Trial notes: nanobody mutations against a helix-turn-helix domain-containing protein

The target was a helix-turn-helix domain-containing protein from Actinomycetota, possibly one domain of a longer chain.

Target sequence: MPARFVSIADVAETLSISSRQAYGLVTSGELPAIKVGKSWRIELTELEAYIQRQYADSQARVAAGDFGDEDER

The binder was a nanobody of 118 residues, and the first template was the starting design.

Starting sequence: QVQLQESGGGLVQPGGSLRLSCAASGSISDLFLIGWYRQVPGKERELVATIFSSGGIYFADSARGRFTISRGNAKNTVYLQMNNLKPEDTAVYYCWSIEVSGGLRRTWGQGTQVTVSS

Structure prediction before any mutation:
């Protein structure tokens, strides 16, 4: 499929976060994007990859739990 | 804007199976993603499974190994096959999607009740 790009506002709506938070993800590099003029553009494949990483990260932390104090060795 | 309609919910005994369907009013190939959340009254919605337009699939750990997600492009329908159901799977299951049409737009279905009880 041809590459599709979306805006920071689109990312914010997709992730249910503020535009400021979405802007932060882009400027920090957590969500790879390109800047065209004054506007950021995010390729949908990068947004999918970001969502997949967040799902895995959230599940990994839940799966690991906070039981580390019992099994230190 | 796409519209979503769930079906296939119901009452089932522990260990049983159900197949949920989510019919989309437009082509599911035009969606960025489509998938399932579930909600127990009084709790936040919990992700169950997602299928992306790329074909990428994600399952929450609670669903991994017991549930499968697939799409029937000819019928514009996404299916959630739920096997070995447990009482803790009792919830309202919502189909949801993100459509790519001049931007990203989230749409939720109306929900279908799944009850797993002896």
């Amino acid at each position: 499929m041809p590459a599709r790009f979306v805006s920071i506002a689109d990312v914010a709506e997709t992730l249910s976060i503020s535009s400021r938070q979405a802007y932060g993800l882009v400027t920090s590099g957590e969500l790879p994007a390109i800047k065209v003029g004054k506007s950021w553009r995010i390729e949908l494949t990068e947004l999918e990859a970001y969502i997949q990483r967040q799902y895995a990260d959230s599940q990994a932390r839940v799966a690991a739990g906070d039981f580390g104090d019992e099994d230190e060795r | 804007q796409v519209q979503l309609q769930e079906s296939g919910g119901g009452l089932v005994q522990p260990g049983g199976s159900l197949r949920l369907s989510c019919a989309a009013s437009g082509s599911i190939s035009d969606l960025f993603l489509i998938g399932w959340y579930r909600q127990v009254p009084g709790k936040e919605r919990e992700l169950v499974a997602t299928i992306f337009s790329s074909g990428g699939i994600y399952f929450a750990d609670s669903a991994r190994g017991r549930f499968t997600i697939s799409r029937g492009n000819a019928k514009n329908t996404v299916y959630l096959q739920m096997n070995n159901l447990k009482p803790e799977d009792t919830a309202v299951y919502y189909c949801w999607s993100i459509e790519v049409s001049g931007g990203l737009r989230r749409t939720w279905g109306q929900g279908t009740q799944v009850t797993v009880s002896s």

Every structure and every binding outcome in these notes was computed; none was measured.

Trial 1 tested Y58V/R106K, in CDR2 and CDR3. The pair was predicted likely to be beneficial for binding the target, relative to the starting design. The start had no reliable modelled placement, so its old contacts could not be compared. In the new model, V58 rested against the target's Q52 and Y55. K106 lay along the target's E13, its side chain hydrogen-bonding to the E13 backbone and also to S16. Lysine keeps arginine's positive charge, which probably suits a place beside an acidic residue. Both mutations were carried forward into the template.

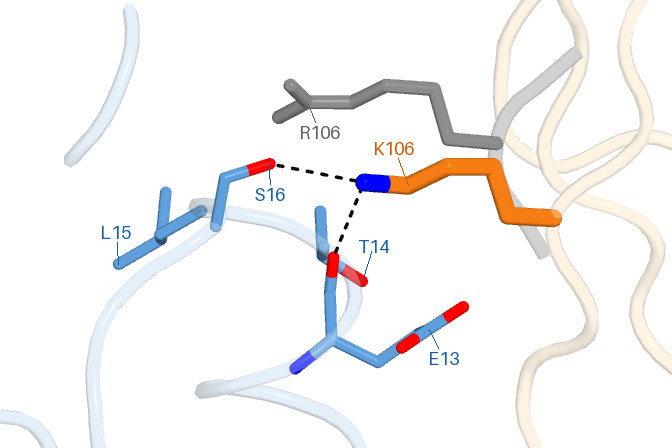
Close-up of R106K, with the old side chain in gray, the new one in orange and the target's residues, including E13 and S16, in blue. Dashes in these pictures mark polar contacts in a single prediction; some don't hold up in repeat predictions, and the text doesn't count them.

Trial 2 tested F32L/V100D, in CDR1 and CDR3. Predicted engagement of the target by this variant waned severely. In the template, F32 sat over the target's L44, L47, E48 and I51, while V100 touched R4 and L44. The variant gave no dependable placement, so no new contacts could be read. A likely reason is that aspartate put a charge where valine had met greasy L44, although the pair does not show which mutation did the harm. The template stayed as it was.

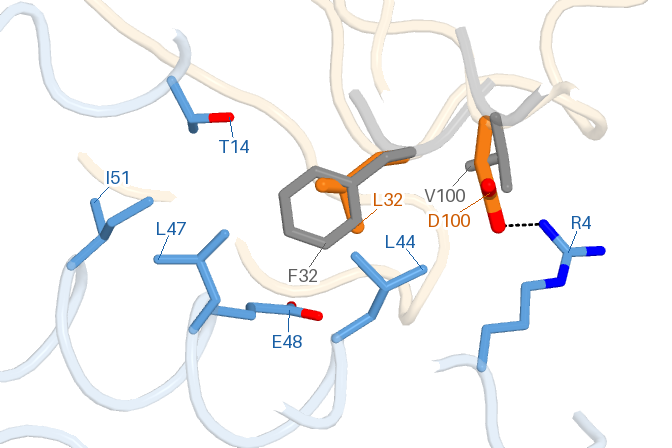
Close-up of F32L and V100D, with the target's R4, L44, L47, E48 and I51 drawn.

Trial 3 tested F52R/L104K, in CDR2 and CDR3. Modeling suggested that, with this pair, the binder lost much of its affinity for the target. F52 had covered the target's E48 and I51. L104 had filled a space beside V6, D10 and L44, and its backbone had hydrogen-bonded to D10. With both replaced, the model found no trustworthy position for the binder. Two long, charged side chains probably fit poorly where two greasy ones had been partly buried. Neither mutation was kept.

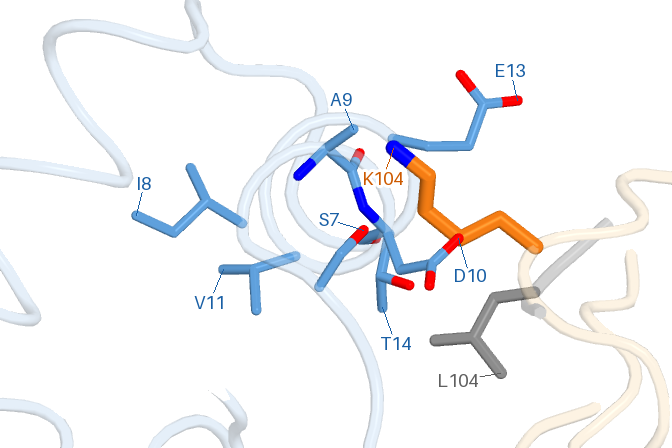
Close-up of L104K, laid onto the earlier design's pose, with the target's D10, E13 and T14 among the residues drawn.

Trial 4 tested F32W/V100Y, again in CDR1 and CDR3. With these mutations, the binder was predicted to grip the target better. W32 kept F32's contacts with the target's L44, L47 and E48 and added T14, though it gave up I51. Y100 kept V100's contacts with R4 and L44, reached V6 as well, and its side chain hydrogen-bonded to the F5 backbone. The binder's D30, unchanged itself, now formed a salt bridge with the target's R4, while K106 lost its bond to S16. Larger aromatic side chains probably covered more of this mostly greasy surface. Both mutations joined the template.

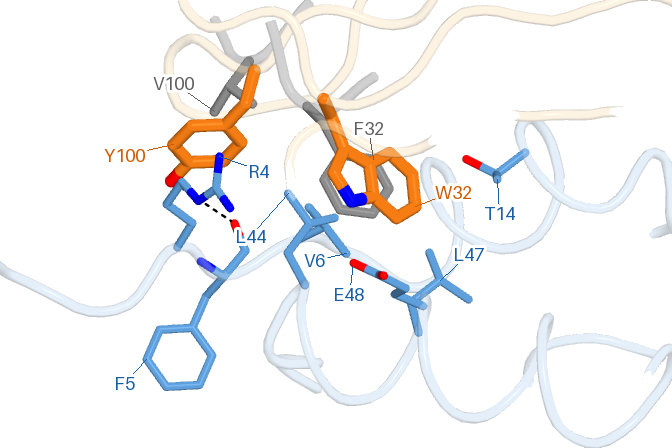
Close-up of F32W and V100Y, with the target's R4, F5, V6, T14, L44, L47 and E48 drawn.

Trial 5 tested D30N/G56N, in CDR1 and CDR2. The pair was predicted likely to be neutral for binding the target, relative to the template. N30 lost the salt bridge and contact that D30 had made with the target's R4, as expected when a negative charge is removed. N56, where glycine had only grazed the target, now hydrogen-bonded to E48 and lay against Q52. W32 also gained a hydrogen bond to E48. The losses and gains may have offset each other. The template was unchanged.

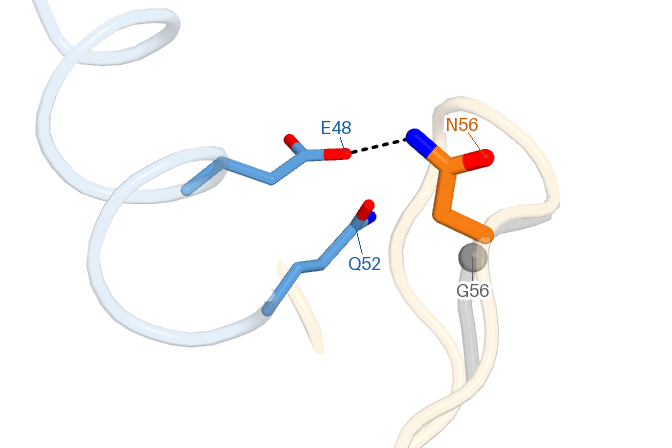
Close-up of G56N, with the target's E48 and Q52 drawn.

Trial 6 tested F59W/I98T, at the end of CDR2 and in CDR3. Predicted engagement of the target by the variant waned greatly. F59 had made only slight contact with the target's Y55, and W59 did little more, adding a light touch on Q59. I98 had rested on T14, whereas T98 held no steady contact. D30 also stopped lying against R4. Threonine is more polar than isoleucine, which may have weakened that greasy contact, but these modest changes do not fully explain so large a drop. The template stood.

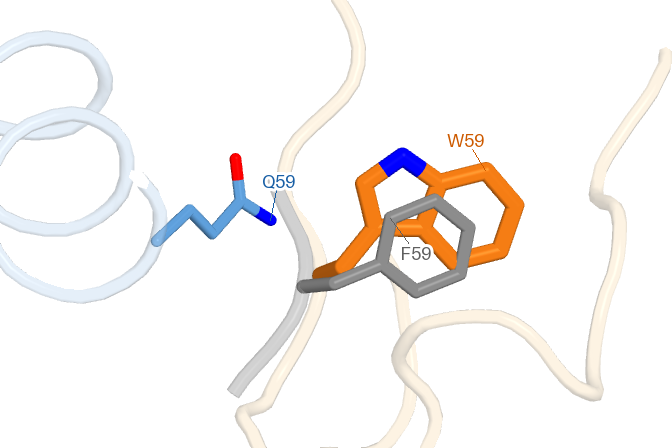
Close-up of F59W, with the target's Q59 drawn.

Trial 7 tested S54Y/K106I, in CDR2 and CDR3. Modeling suggested that the binder lost a great deal of affinity for the target. S54 had hydrogen-bonded to the target's E48; Y54 bonded to R4 instead. I106 still touched E13 but no longer bonded to its backbone, since isoleucine's side chain cannot hydrogen-bond. The backbone bond from L104 to D10 also disappeared, while W32 gained one to E48. The two mutations were not separated, and neither was carried forward.

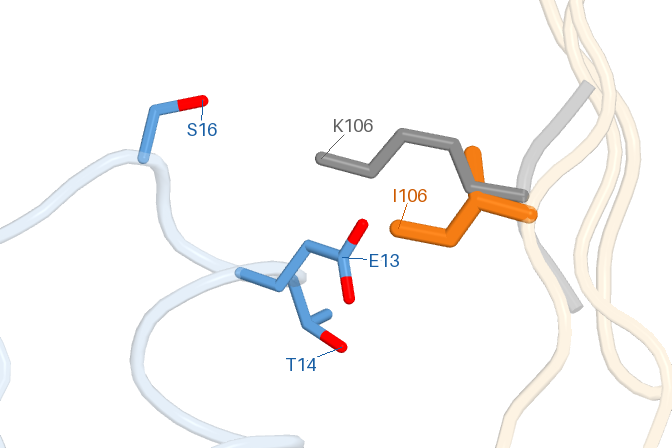
Close-up of K106I, with the target's E13, T14 and S16 drawn.

Trial 8 tested D30N/I98V, in CDR1 and CDR3. With this pair, the binder was predicted to grip the target about the same. N30 again lost the salt bridge and contact with the target's R4. V98 only brushed T14, where I98 had rested more fully. Elsewhere, the binder's D61 came up against Q59, and K106 recovered a hydrogen bond to S16. Valine is slightly smaller than isoleucine but equally greasy, which may be why the swap was tolerated. With no predicted gain, the template stayed.

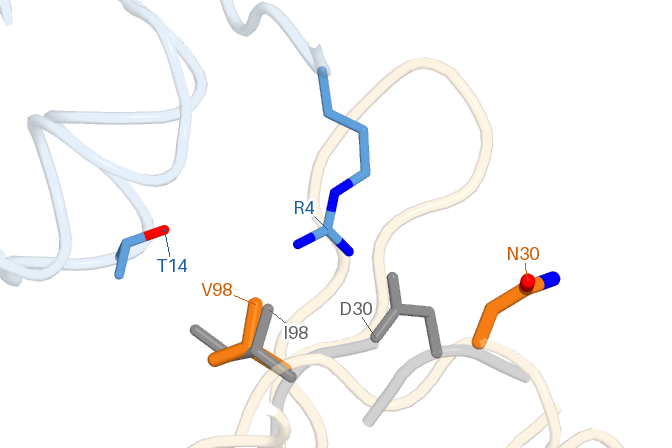
Close-up of D30N and I98V, with the target's R4 and T14 drawn.

Trial 9 tested Y100W/K106Y, both in CDR3. The pair was predicted likely to be strongly detrimental to binding the target, relative to the template. Y100 had touched R4, V6 and L44 and bonded to the F5 backbone; W100 kept only R4. Y106 still lay against E13 but exchanged the bond to its backbone for one to T14. D30 lost its contact and salt bridge with R4, and I98 lost T14, while W32 gained a bond to E48. Tryptophan's extra bulk may have disturbed the fit around position 100, though K106Y could have contributed. Neither mutation was kept.

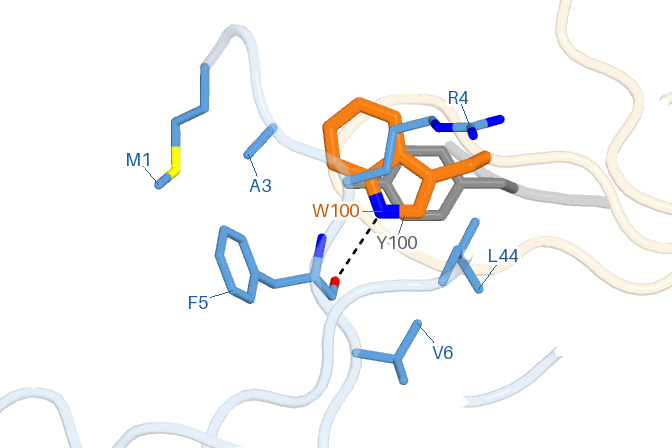
Close-up of Y100W, with the target's R4, F5, V6 and L44 among the residues drawn.

Trial 10 tested S54T/G56Q, both in CDR2. Predicted engagement of the target by this variant waned. T54 kept the hydrogen bond that S54 had made to the target's E48, in keeping with both side chains carrying a hydroxyl. Q56 both bonded to and lay against Q52, where glycine had barely reached. Yet D30 lost its contact and salt bridge with R4. That loss alone is a weak explanation, because D30N had removed the same contacts in two variants predicted to be neutral. The template was retained.

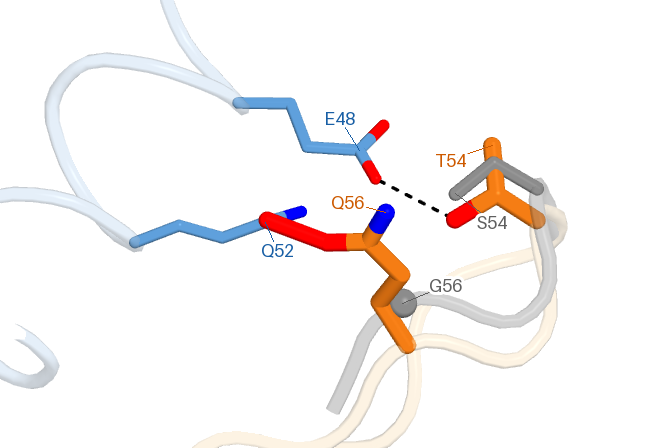
Close-up of G56Q and S54T, with the target's E48 and Q52 drawn.

Trial 11 tested G102F/K106L, both in CDR3. Modeling suggested that the binder lost affinity for the target. G102 had made slight contact with the target's F5, and F102 held no steady contact at all. L106 stayed against E13 but lost the bond to its backbone, because leucine's side chain, like isoleucine's, cannot form one. D30 also came away from R4, while W32 gained a bond to E48. The individual effects remained unresolved, and the template did not change.

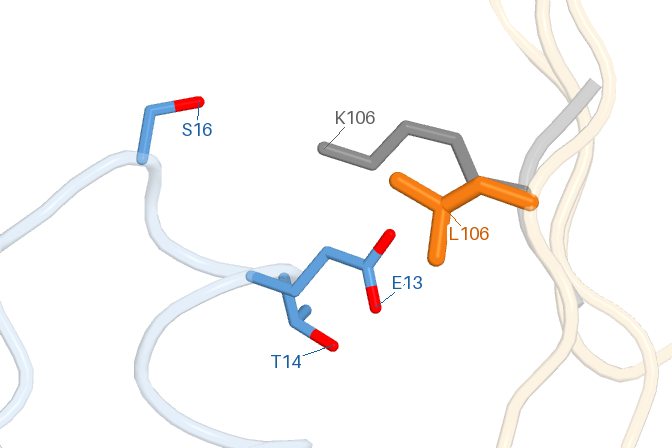
Close-up of K106L, with the target's E13, T14 and S16 drawn.

Trial 12 tested W32H/F52W, in CDR1 and CDR2. With these mutations, the binder was predicted to grip the target much worse. W32 had covered the target's T14, L44, L47 and E48, and F52 had covered E48 and I51. The variant had no placement firm enough to show what replaced those contacts. Histidine is smaller and more polar than tryptophan, so it probably suits the two leucines less well. The part played by F52W is unknown. Both mutations were dropped.

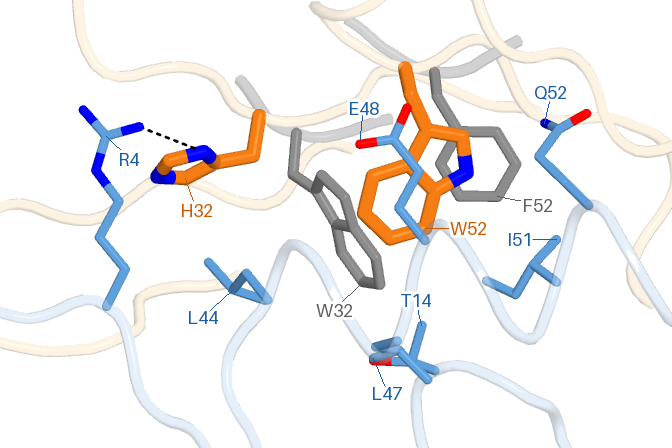
Close-up of W32H and F52W, with the target's T14, L44, L47, E48 and I51 among the residues drawn.

Trial 13 tested L104R/K106Y, both in CDR3. The pair was predicted likely to be highly detrimental to binding the target, relative to the template. L104 had sat among the target's V6, D10 and L44, with a backbone bond to D10, and K106 had held the E13 backbone. No credible pose emerged for the variant. Arginine, like the lysine tried at 104 earlier, probably brought charge and length to a spot suited to a compact greasy side chain. The template stayed in place.

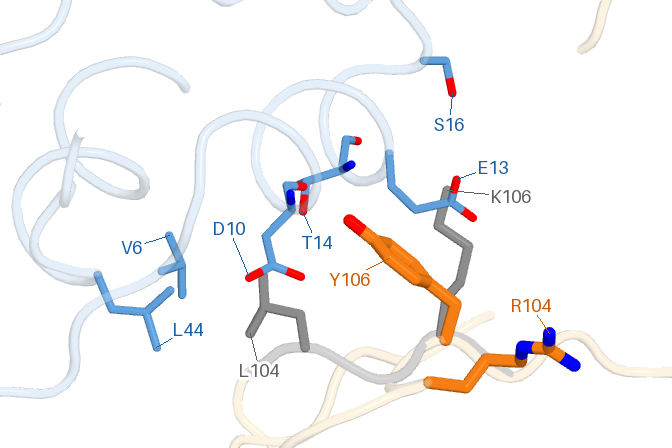
Close-up of K106Y and L104R, laid onto the earlier design's pose, with the target's V6, D10, E13 and L44 among the residues drawn.

Trial 14 tested D30Y/W32N, both in CDR1. Predicted engagement of the target by the variant waned drastically. D30 had paired with the target's R4, and W32 had spread over T14, L44, L47 and E48. Neither set of contacts could be traced in the variant, whose modelled position was unreliable. Asparagine is small and polar, so it probably could not replace tryptophan's broad greasy surface. Neither mutation was carried forward.

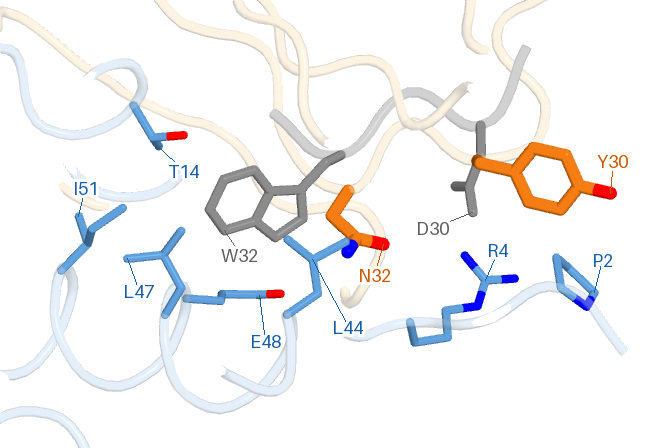
Close-up of W32N and D30Y, with the target's R4, T14, L44, L47 and E48 among the residues drawn.

Trial 15 tested S53D/G56N, both in CDR2. Modeling suggested that the binder gained affinity for the target. S53 had held no steady contact; D53 formed a salt bridge with the target's R4, a natural match of opposite charges, although it also sat near the like-charged E48. N56 hydrogen-bonded to E48 and lay against Q52, as it had when paired with D30N. The binder's R64 gained a bond to Q59. The benefit cannot be assigned to either mutation alone. Both entered the template.

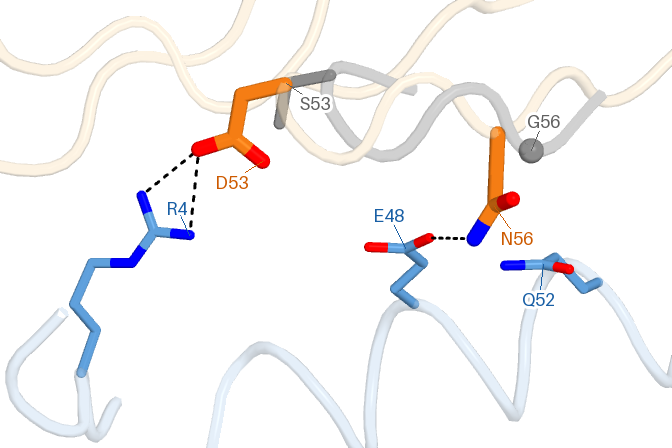
Close-up of G56N and S53D, with the target's R4, E48 and Q52 drawn.

Trial 16 tested Y100V/L104R, both in CDR3. With this pair, the binder was predicted to grip the target far worse. Y100 had touched the target's R4, V6 and L44 and bonded to the F5 backbone, while L104 had rested on V6, D10 and L44. The variant's placement was too uncertain to reveal new contacts. Valine had occupied position 100 in an earlier template, so the charged arginine at 104 may have been the greater problem, but the pair does not prove it. The template was kept.

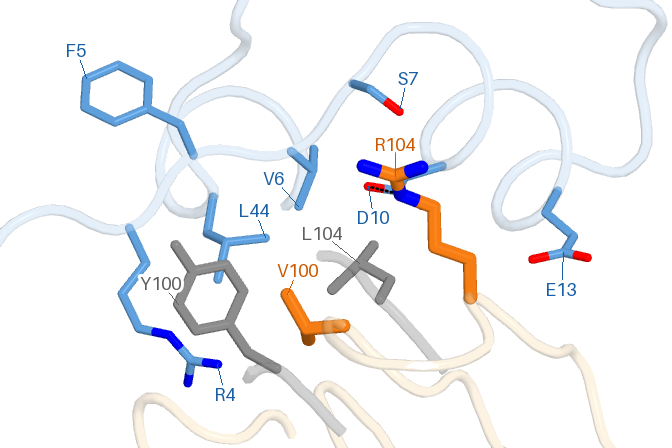
Close-up of L104R and Y100V, with the target's R4, F5, V6, D10 and L44 among the residues drawn.

Trial 17 tested D53M/I98G, in CDR2 and CDR3. The pair was predicted likely to be severely detrimental to binding the target, relative to the template. D53 had formed its salt bridge with the target's R4, and I98 had rested on T14. Once again the model could not place the variant with confidence. Methionine has no charge to pair with R4, and glycine has no side chain to cover T14, so either change could have contributed. The template remained unchanged.

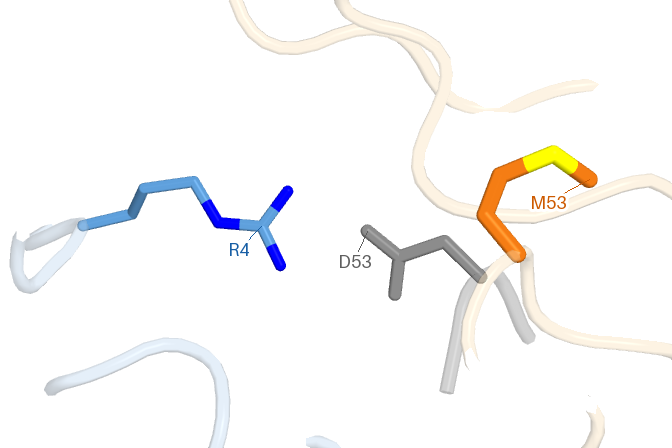
Close-up of D53M, laid onto the earlier design's pose, with the target's R4 drawn.

Trial 18 tested W32V/V58I, in CDR1 and CDR2. Predicted engagement of the target by this variant waned profoundly. W32 had covered the target's T14, L44, L47 and E48, and V58 had rested on Q52 and Y55. The model gave no secure view of either new side chain. Valine is greasy but much smaller than tryptophan, so it probably left part of that surface uncovered. Whether V58I mattered cannot be told from this pair. Neither mutation was adopted.

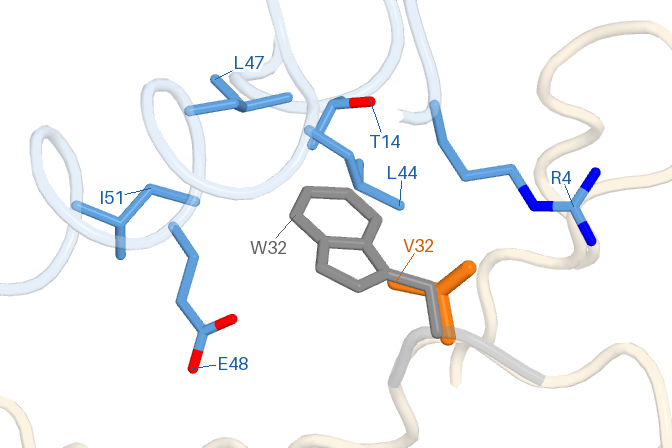
Close-up of W32V, with the target's T14, L44, L47, E48 and I51 among the residues drawn.

Trial 19 tested D30E/N56K, in CDR1 and CDR2. Modeling suggested that the binder lost affinity for the target. E30 kept the negative charge of D30 but held no steady contact with the target's R4, perhaps because its side chain is longer. K56 still lay against Q52 but lost the hydrogen bond that N56 had made to E48. The contributions of the two mutations were not separated. The template from trial 15 was kept.

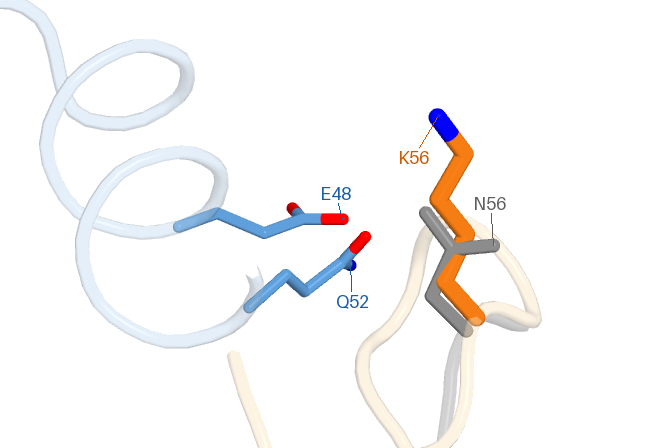
Close-up of N56K, with the target's E48 and Q52 drawn.

The overall best design was therefore the one from trial 15, carrying F32W, S53D, G56N, Y58V, V100Y and R106K. It was predicted to bind far better than the start, with moderate confidence in its modelled interface.

Final sequence: QVQLQESGGGLVQPGGSLRLSCAASGSISDLWLIGWYRQVPGKERELVATIFDSGNIVFADSARGRFTISRGNAKNTVYLQMNNLKPEDTAVYYCWSIEYSGGLRKTWGQGTQVTVSS

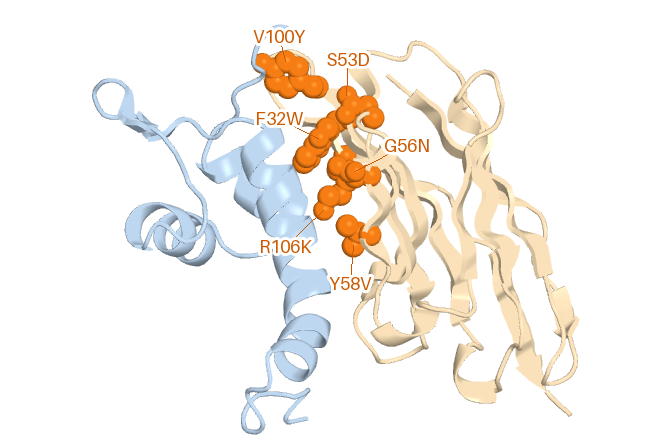
The whole final complex, with the target in pale blue, the binder in pale orange and the side chains that differ from the start shown as orange spheres.

For this target, the predictions favor a binder with a broad greasy center and selected polar contacts around it. At position 32, a large aromatic side chain is favored over the target's L44 and L47: tryptophan served best, while leucine, histidine, asparagine and valine all appeared in pairs that fared far worse. F52, over E48 and I51, and L104, beside V6, D10 and L44, are best left alone. Arginine or tryptophan at 52, and lysine or arginine at 104, came only in strongly unfavorable pairs. Tyrosine is favored at 100, near R4, V6 and L44, and I98 can probably shrink to valine, but threonine and glycine there are doubtful.

Around that center, lysine is favored at 106, where it holds the E13 backbone; isoleucine, leucine and tyrosine all came in losing pairs. Aspartate at 53, facing R4, and asparagine at 56, facing E48 and Q52, are favored together, whereas glutamine or lysine at 56 is less promising. Serine at 54 is a sensible choice for contacting E48, and valine at 58 sits well against Q52 and Y55. D30 can pair with R4, yet its swap to asparagine was twice predicted to be neutral, so that contact seems dispensable. The main things to avoid are charge at 104 and small or strongly polar side chains at 32. Because every trial changed two positions at once, each of these preferences remains provisional.